Designing a minibinder against a hemerythrin-like protein

The target is a hemerythrin-like domain-containing protein from a Chitinophagaceae bacterium, possibly a single domain of it.

Target sequence: MVQVDISQLSGECSVWRETLRQHREELTNDETKLREIAGKSLSKEQLQDVEHLHNQFHIQLINIHDLKQAIKVHDRKINFEKVAFNGHANEDSYARHESLHEEYQNMLQTLEDLRSEFKEFIKST

Starting design: SLSPEQIAELKTQAKQLTELFISDIREVLNEDDEDDEAAAAPEDEDDDDAEEVREERKMKELMQIYQDFLEEFIDMFARALQ

Here is the predicted structure of the unmutated complex.
């Protein structure tokens, strides 16, 4: 039973939440830019792209919030376990940490793809 | 039955766990403005509905902290009695 130090897991949670906060800020800025462009005279096809991107921004902002909350809940729990379990976490908590790491990596890829789509839309207008 | 040394150790751990629990509760009650920004209600809802949603989220978060605290607290004593 080789366990990673809880301080390392908690440090990772802090990094993940800060990175997600930065992406949330970037996405919020992109949403503002999208609204400005939507106020212009746009073709029917461009208006469809605006609706698609607006929907995707909304969905991903919710997903970012939910993932940040899940990481925060997890981080609190492993710190309880650090106290109650002499510096260790339960096996389920280590597994949960790896699951959240995967969700975080998938989220980053999704956000990068969405931002690339937005940049291509900007070029087309 | 537990020895006096085991009881003293458990009291120390229980105190530390309780202090952490209180700290987590205070964090939620002081409202992390970062997370509250994400809780804004859709525009088709009035301000009263948005506040109810935010309060419900906060209560759910406090309950989650309490449940996790109780789980660890109980596990700590269960391990000591084995």
């Amino acid at each position: 039973m080789v366990q990673v130090d809880i301080s390392q897991l908690s440090g990772e949670c802090s990094v993940w939440r800060e990175t997600l906060r930065q992406h949330r800020e970037e996405l919020t800025n992109d949403e503002t830019k999208l609204r400005e462009i939507a106020g212009k005279s746009l073709s029917k096809e461009q208006l469809q792209d605006v609706e698609h991107l607006h929907n995707q921004f909304h969905i991903q902002l919710i997903n970012i919030h939910d993932l940040k909350q899940a990481i925060k809940v997890h981080d609190r729990k492993i710190n309880f376990e650090k106290v109650a379990f002499n510096g260790h976490a339960n096996e389920d908590s280590y597994a949960r940490h790896e699951s959240l790491h995967e969700e975080y990596q998938n989220m980053l890829q999704t956000l990068e793809d969405l931002r690339s789509e937005f940049k291509e839309f900007i070029k087309s207008t | 039955s537990l020895s006096p040394e085991q009881i003293a150790e458990l009291k120390t751990q229980a105190k530390q766990l309780t202090e952490l629990f209180i700290s987590d509760i205070r964090e939620v009650l002081n409202e992390d403005d970062e997370d509250d920004e994400a809780a804004a209600a859709p525009e088709d809802e009035d301000d009263d509905d948005a506040e109810e949603v935010r309060e419900e989220r906060k209560m759910k978060e406090l309950m989650q902290i309490y449940q996790d605290f109780l789980e660890e607290f109980i596990d700590m004593f269960a391990r000591a009695l084995q």

The starting design, an 82-residue minibinder, lays its first and third helices against a mostly helical stretch of the target. Binder residues L17, L20, F21, I65, D68, F69 and E72 gather around the target's F80. On one side, binder glutamates form salt bridges with the target's K68, K72, R76 and K77. On the other, the binder's Q13, M76 and R79 reach the target's A84, F85 and N86.

All structures and binding effects described here are computed, not measured. Each candidate makes substitutions in the binder and is compared with the current lead, initially the starting design.

What does L20M do to a first-helix leucine that rests against the target's N79 and F80?

Prediction: It ranks far worse. Methionine keeps these contacts and adds the target's V83, so the contacts do not explain the loss. Its greater flexibility may be a cost here.

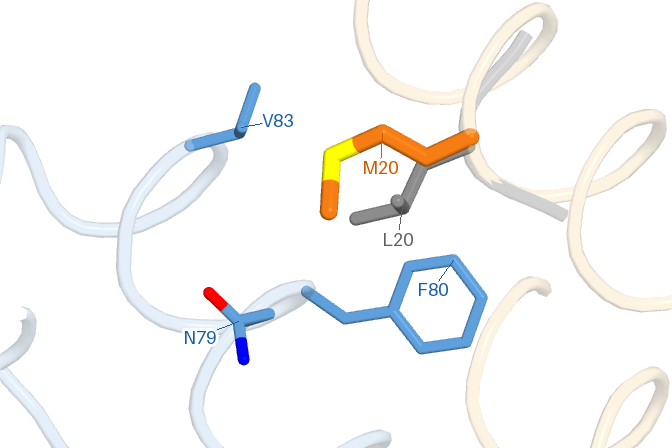
L20M beside target residues N79, F80 and V83, with the old side chain gray, the new one orange and the target's residues blue. Each close-up shows one of several predicted models, with close polar atoms joined by dashes; a bond that most other predictions lack is treated as absent in the text.

How does E43L fare, replacing a loop glutamate that has no lasting contact with the target?

Prediction: The ranking is about the same. Leucine also stays clear of the target, and a new salt bridge from binder E72 to target K77 brings no evident benefit.

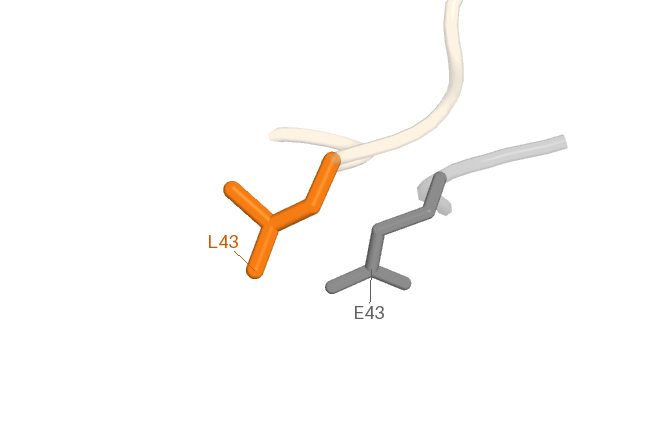
E43L, with the old binder laid onto the new pose and no target residue near enough to draw.

What follows from Q16E, where the first-helix glutamine only grazes the target's V83?

Prediction: The calculation is indifferent. Glutamate grazes V83 too, suggesting that this peripheral position tolerates a negative charge.

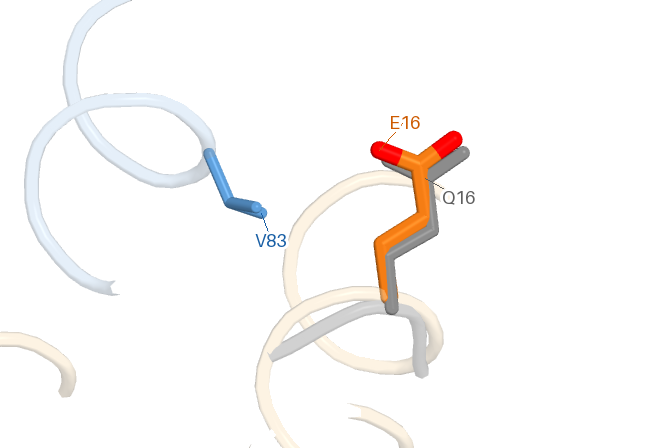
Q16E beside the target's V83.

What happens with D68E/F69N, which changes neighboring third-helix residues that both lie against the target's F80?

Prediction: The pair is strongly disfavored, and no reliable binding pose emerges. Trading an aromatic ring for a small polar amide plausibly weakens the nonpolar cluster around F80, but the substitutions cannot be judged separately.

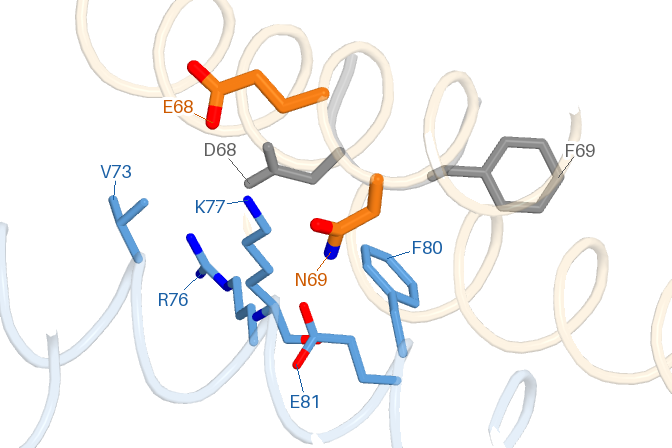
D68E/F69N laid onto the earlier design's pose, near target residues V73, R76, K77, F80 and E81.

How does Q13K affect a first-helix position that hydrogen-bonds to the target's loop residue N86?

Prediction: It is expected to enhance affinity, and it becomes the current lead. Lysine keeps the N86 bond, lies against the target's A84 and hydrogen-bonds to that residue's backbone. Binder R79 switches from that backbone to the target's N90, while binder D75 settles against target F85. Lysine's long stem and terminal amine probably suit the end of this target helix, where backbone carbonyls are available.

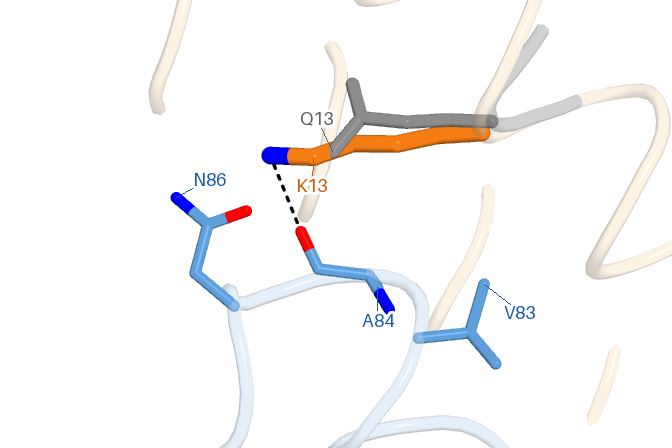
Q13K among target residues V83, A84 and N86.

What about K13R/D75Y, given that the lysine engages the target's A84 and N86 and the third-helix aspartate meets its F85?

Prediction: This candidate ranks worse. Arginine retains the backbone bond to A84 but loses the packing there and the bond to N86, while tyrosine only brushes F85. Either bulkier side chain could be responsible.

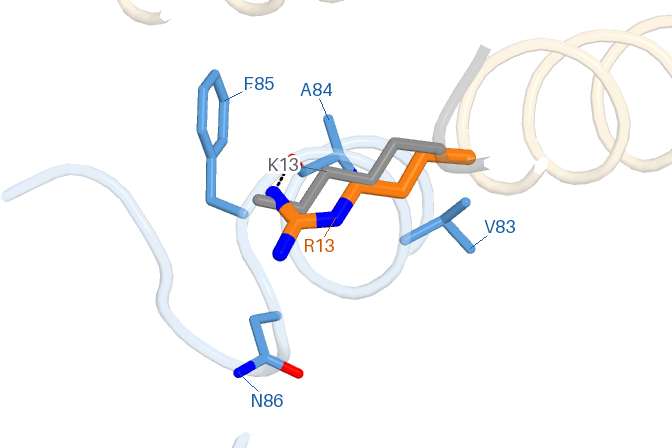
K13R near target residues V83, A84, F85 and N86.

What does F69L do on its own, changing a phenylalanine that presses on the target's F80?

Prediction: A large loss is expected. Leucine touches the target's K77 and F80, but the pose shifts. Although binder L62, I65 and Y66 find new contacts, binder F21 leaves F80 and binder E61 loses its salt bridges to target K72 and R76. Together with D68E/F69N, this suggests that the phenylalanine ring holds the helices in register.

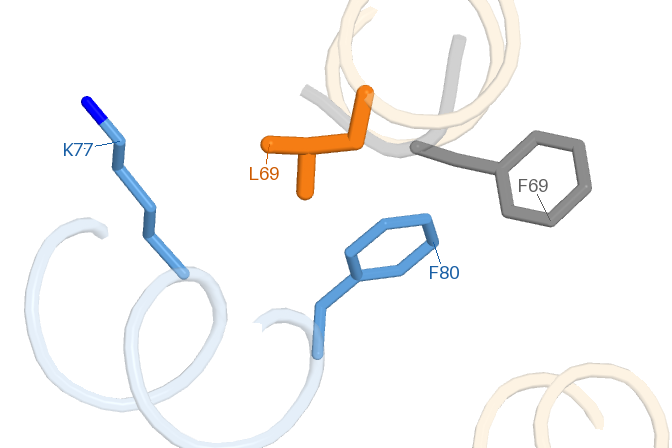
F69L beside target residues K77 and F80.

How does V28L/E61Q fare, where the first-helix valine skims the target's R76 and the third-helix glutamate forms salt bridges with its K72 and R76?

Prediction: The calculation strongly disfavors it. Leucine makes no stable contact, and glutamine merely grazes the target's Q69. New salt bridges from binder D35 to target R17 and from binder D68 to target R76 do not compensate. Losing the charge at position 61 is a likely cause, though V28L may contribute.

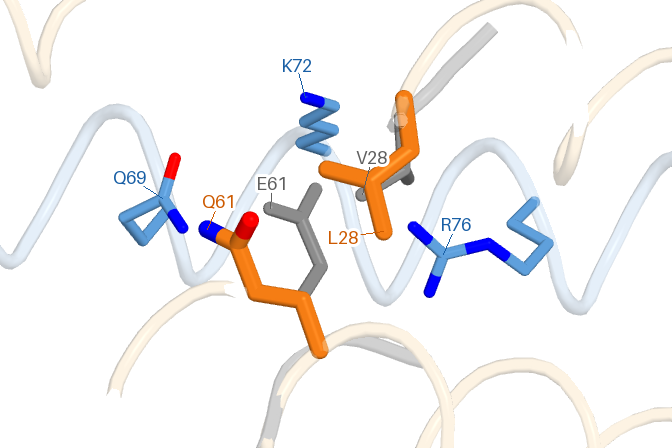
V28L/E61Q near target residues Q69, K72 and R76.

What comes of D36S/E37I, which replaces second-helix acids that lightly touch the target's H65?

Prediction: The ranking barely moves. Serine skims the target's R24 and H65, isoleucine rests on H65, and binder D68 gains contact with target K77. Extra packing at this edge seems to count for little.

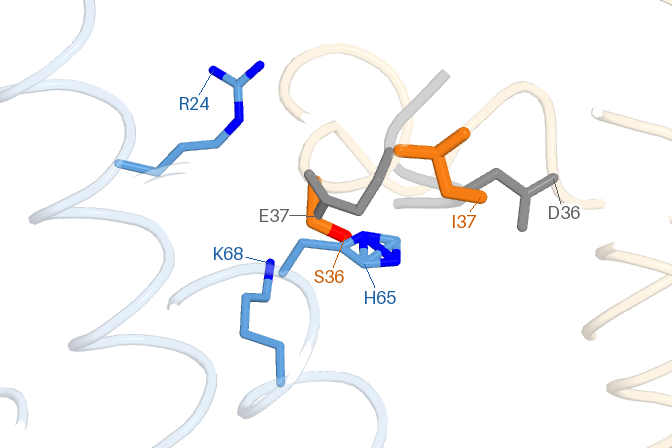
D36S/E37I near target residues R24, H65 and K68, with the old binder laid onto the new pose.

What does D24N change, where the first-helix aspartate lies against the target's R76?

Prediction: It ranks about level with the current lead. Asparagine keeps the contact, so shape may matter more than charge here.

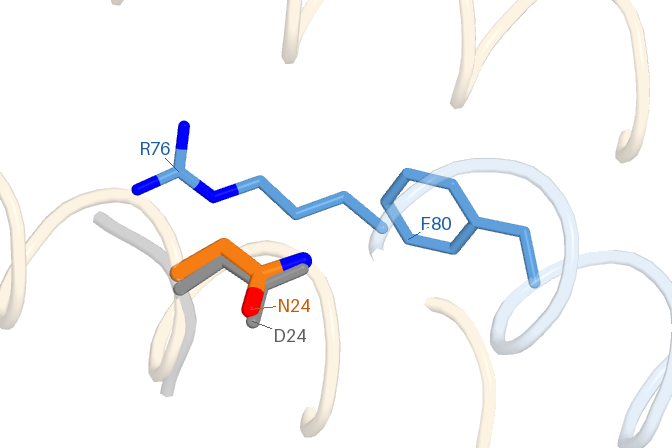
D24N beside target residues R76 and F80.

How does K13H/R79M perform, when the lysine binds the target's A84 and N86 and the third-helix arginine touches its F85 and hydrogen-bonds to its N90?

Prediction: It is expected to reduce affinity sharply. Histidine keeps only the N86 bond, methionine keeps only the F85 contact, and binder D75 leaves F85. Salt bridges gained from binder D35 to target K68 and from binder E72 to target K77 do not rescue it. The lost hydrogen bonds probably matter, but neither substitution is isolated.

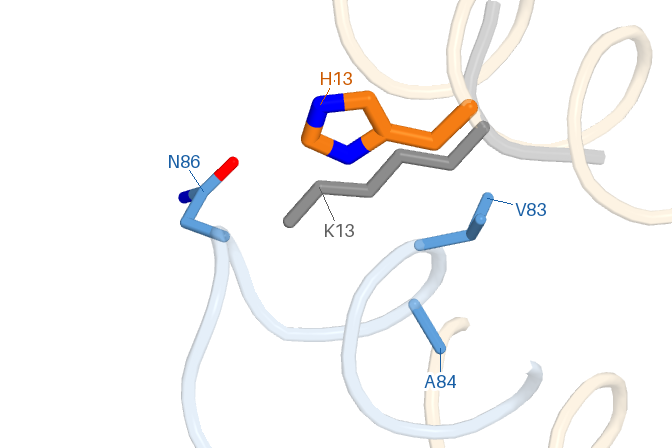
K13H near target residues V83, A84 and N86.

What happens with E72R/D75S, where the third-helix glutamate touches the target's F80 and like-charged E81, and the aspartate touches its F85?

Prediction: There is essentially no change. Arginine lies along the target's K77 and F80, serine loses F85, and binder K13 gains target V83. Meanwhile, binder L20 and F21 leave F80, and binder Q64 leaves target V73. Any relief of charge repulsion may be offset by lost packing.

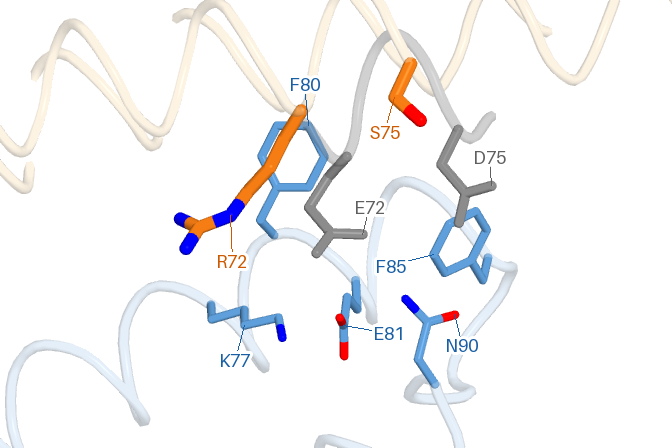
E72R/D75S among target residues K77, F80, E81, F85 and N90.

What does L17I do to a first-helix leucine nestled against the target's F80, V83 and A84?

Prediction: The result is a predicted loss. Isoleucine retains only F80. It branches close to the backbone, which probably limits its reach toward V83 and A84.

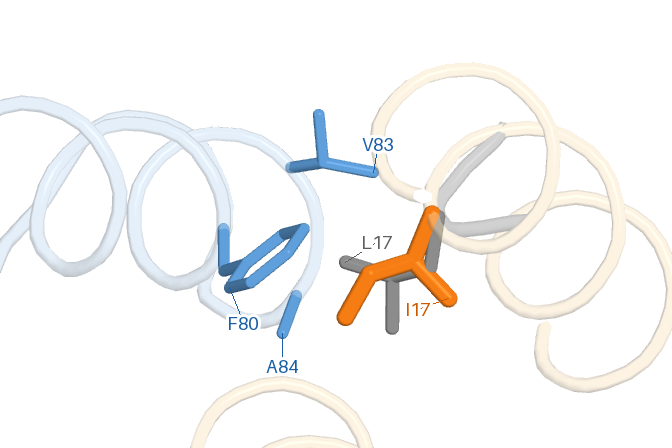
L17I beside target residues F80, V83 and A84.

How does E37V fare, replacing the glutamate that brushes the target's H65?

Prediction: The calculation shows no clear preference. Valine has no persistent target contact, and binder D68 again meets target K77. As with D36S/E37I, position 37 appears permissive.

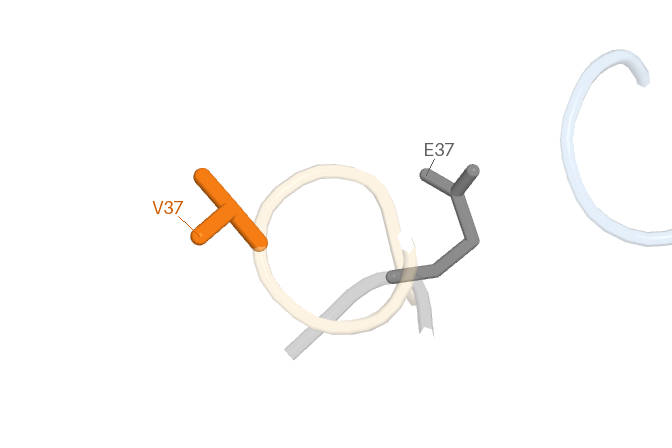
E37V, with the old binder laid onto the new pose and no target residue within drawing range.

What follows from E31A, where the loop glutamate in the current lead forms a salt bridge with the target's K72?

Prediction: It ranks much the same. Alanine loses the bridge, while binder D68 picks up target K77. The bridge may be dispensable because binder E61 also pairs with K72.

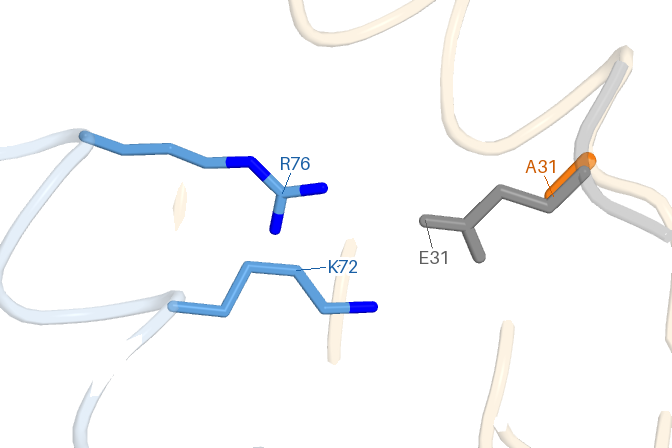
E31A near target residues K72 and R76.

What does L17M/E72I do, given that the leucine contacts the target's F80, V83 and A84 and the glutamate sits against its F80 and acidic E81?

Prediction: The pair is favored and becomes the current lead. Methionine preserves leucine's contacts, perhaps because it has the reach that isoleucine lacks. At position 72, isoleucine keeps F80 and E81, adds the target's F85 and removes the like-charge pairing. Binder D68 also meets target K77. Since E72R/D75S removes that pairing without a gain, nonpolar packing may be the difference, but neither substitution can take the credit alone.

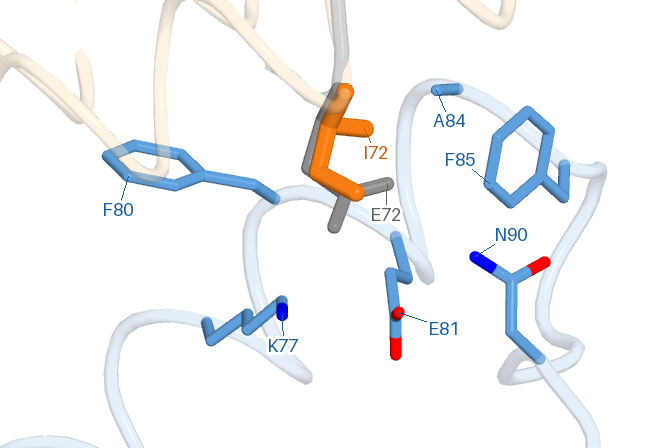
E72I among target residues K77, F80, E81, A84, F85 and N90.

The best design overall carries Q13K/L17M/E72I. It ranks far better than the starting design, and its interface is predicted with confidence.

Final design: SLSPEQIAELKTKAKQMTELFISDIREVLNEDDEDDEAAAAPEDEDDDDAEEVREERKMKELMQIYQDFLEIFIDMFARALQ

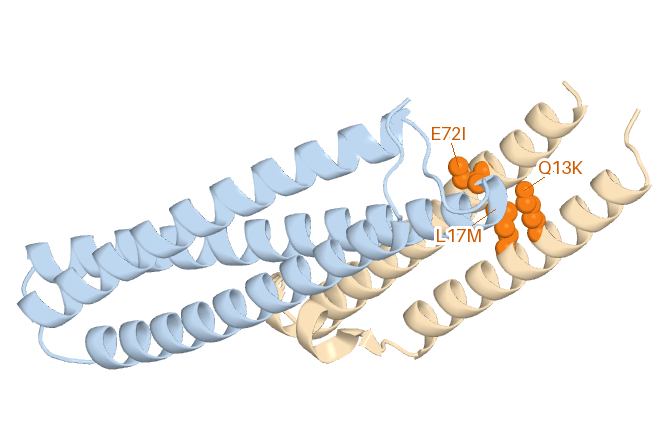
The whole final complex, with the target pale blue, the binder pale orange and side chains that differ from the start as orange spheres.

For this target, the predictions favor a largely nonpolar cluster around its F80. In the binder, that means phenylalanine at 69, leucine at 20, and leucine or methionine at 17, supported by F21 and I65. Isoleucine at 72, at least alongside M17, extends this cluster to the target's F85.

On the flanks, the predictions favor lysine at binder position 13 for the target's A84 and N86. Less directly, they support keeping binder R79 for the target's N90 and binder E61 for its K72 and R76. Binder positions 16, 24, 31, 36, 37 and 43 tolerate the substitutions tried, without a predicted gain.

The calculations argue against L20M, L17I and F69L, conservative as they look. They also disfavor the combinations that make position 69 polar, neutralize E61, or replace K13 with arginine or histidine.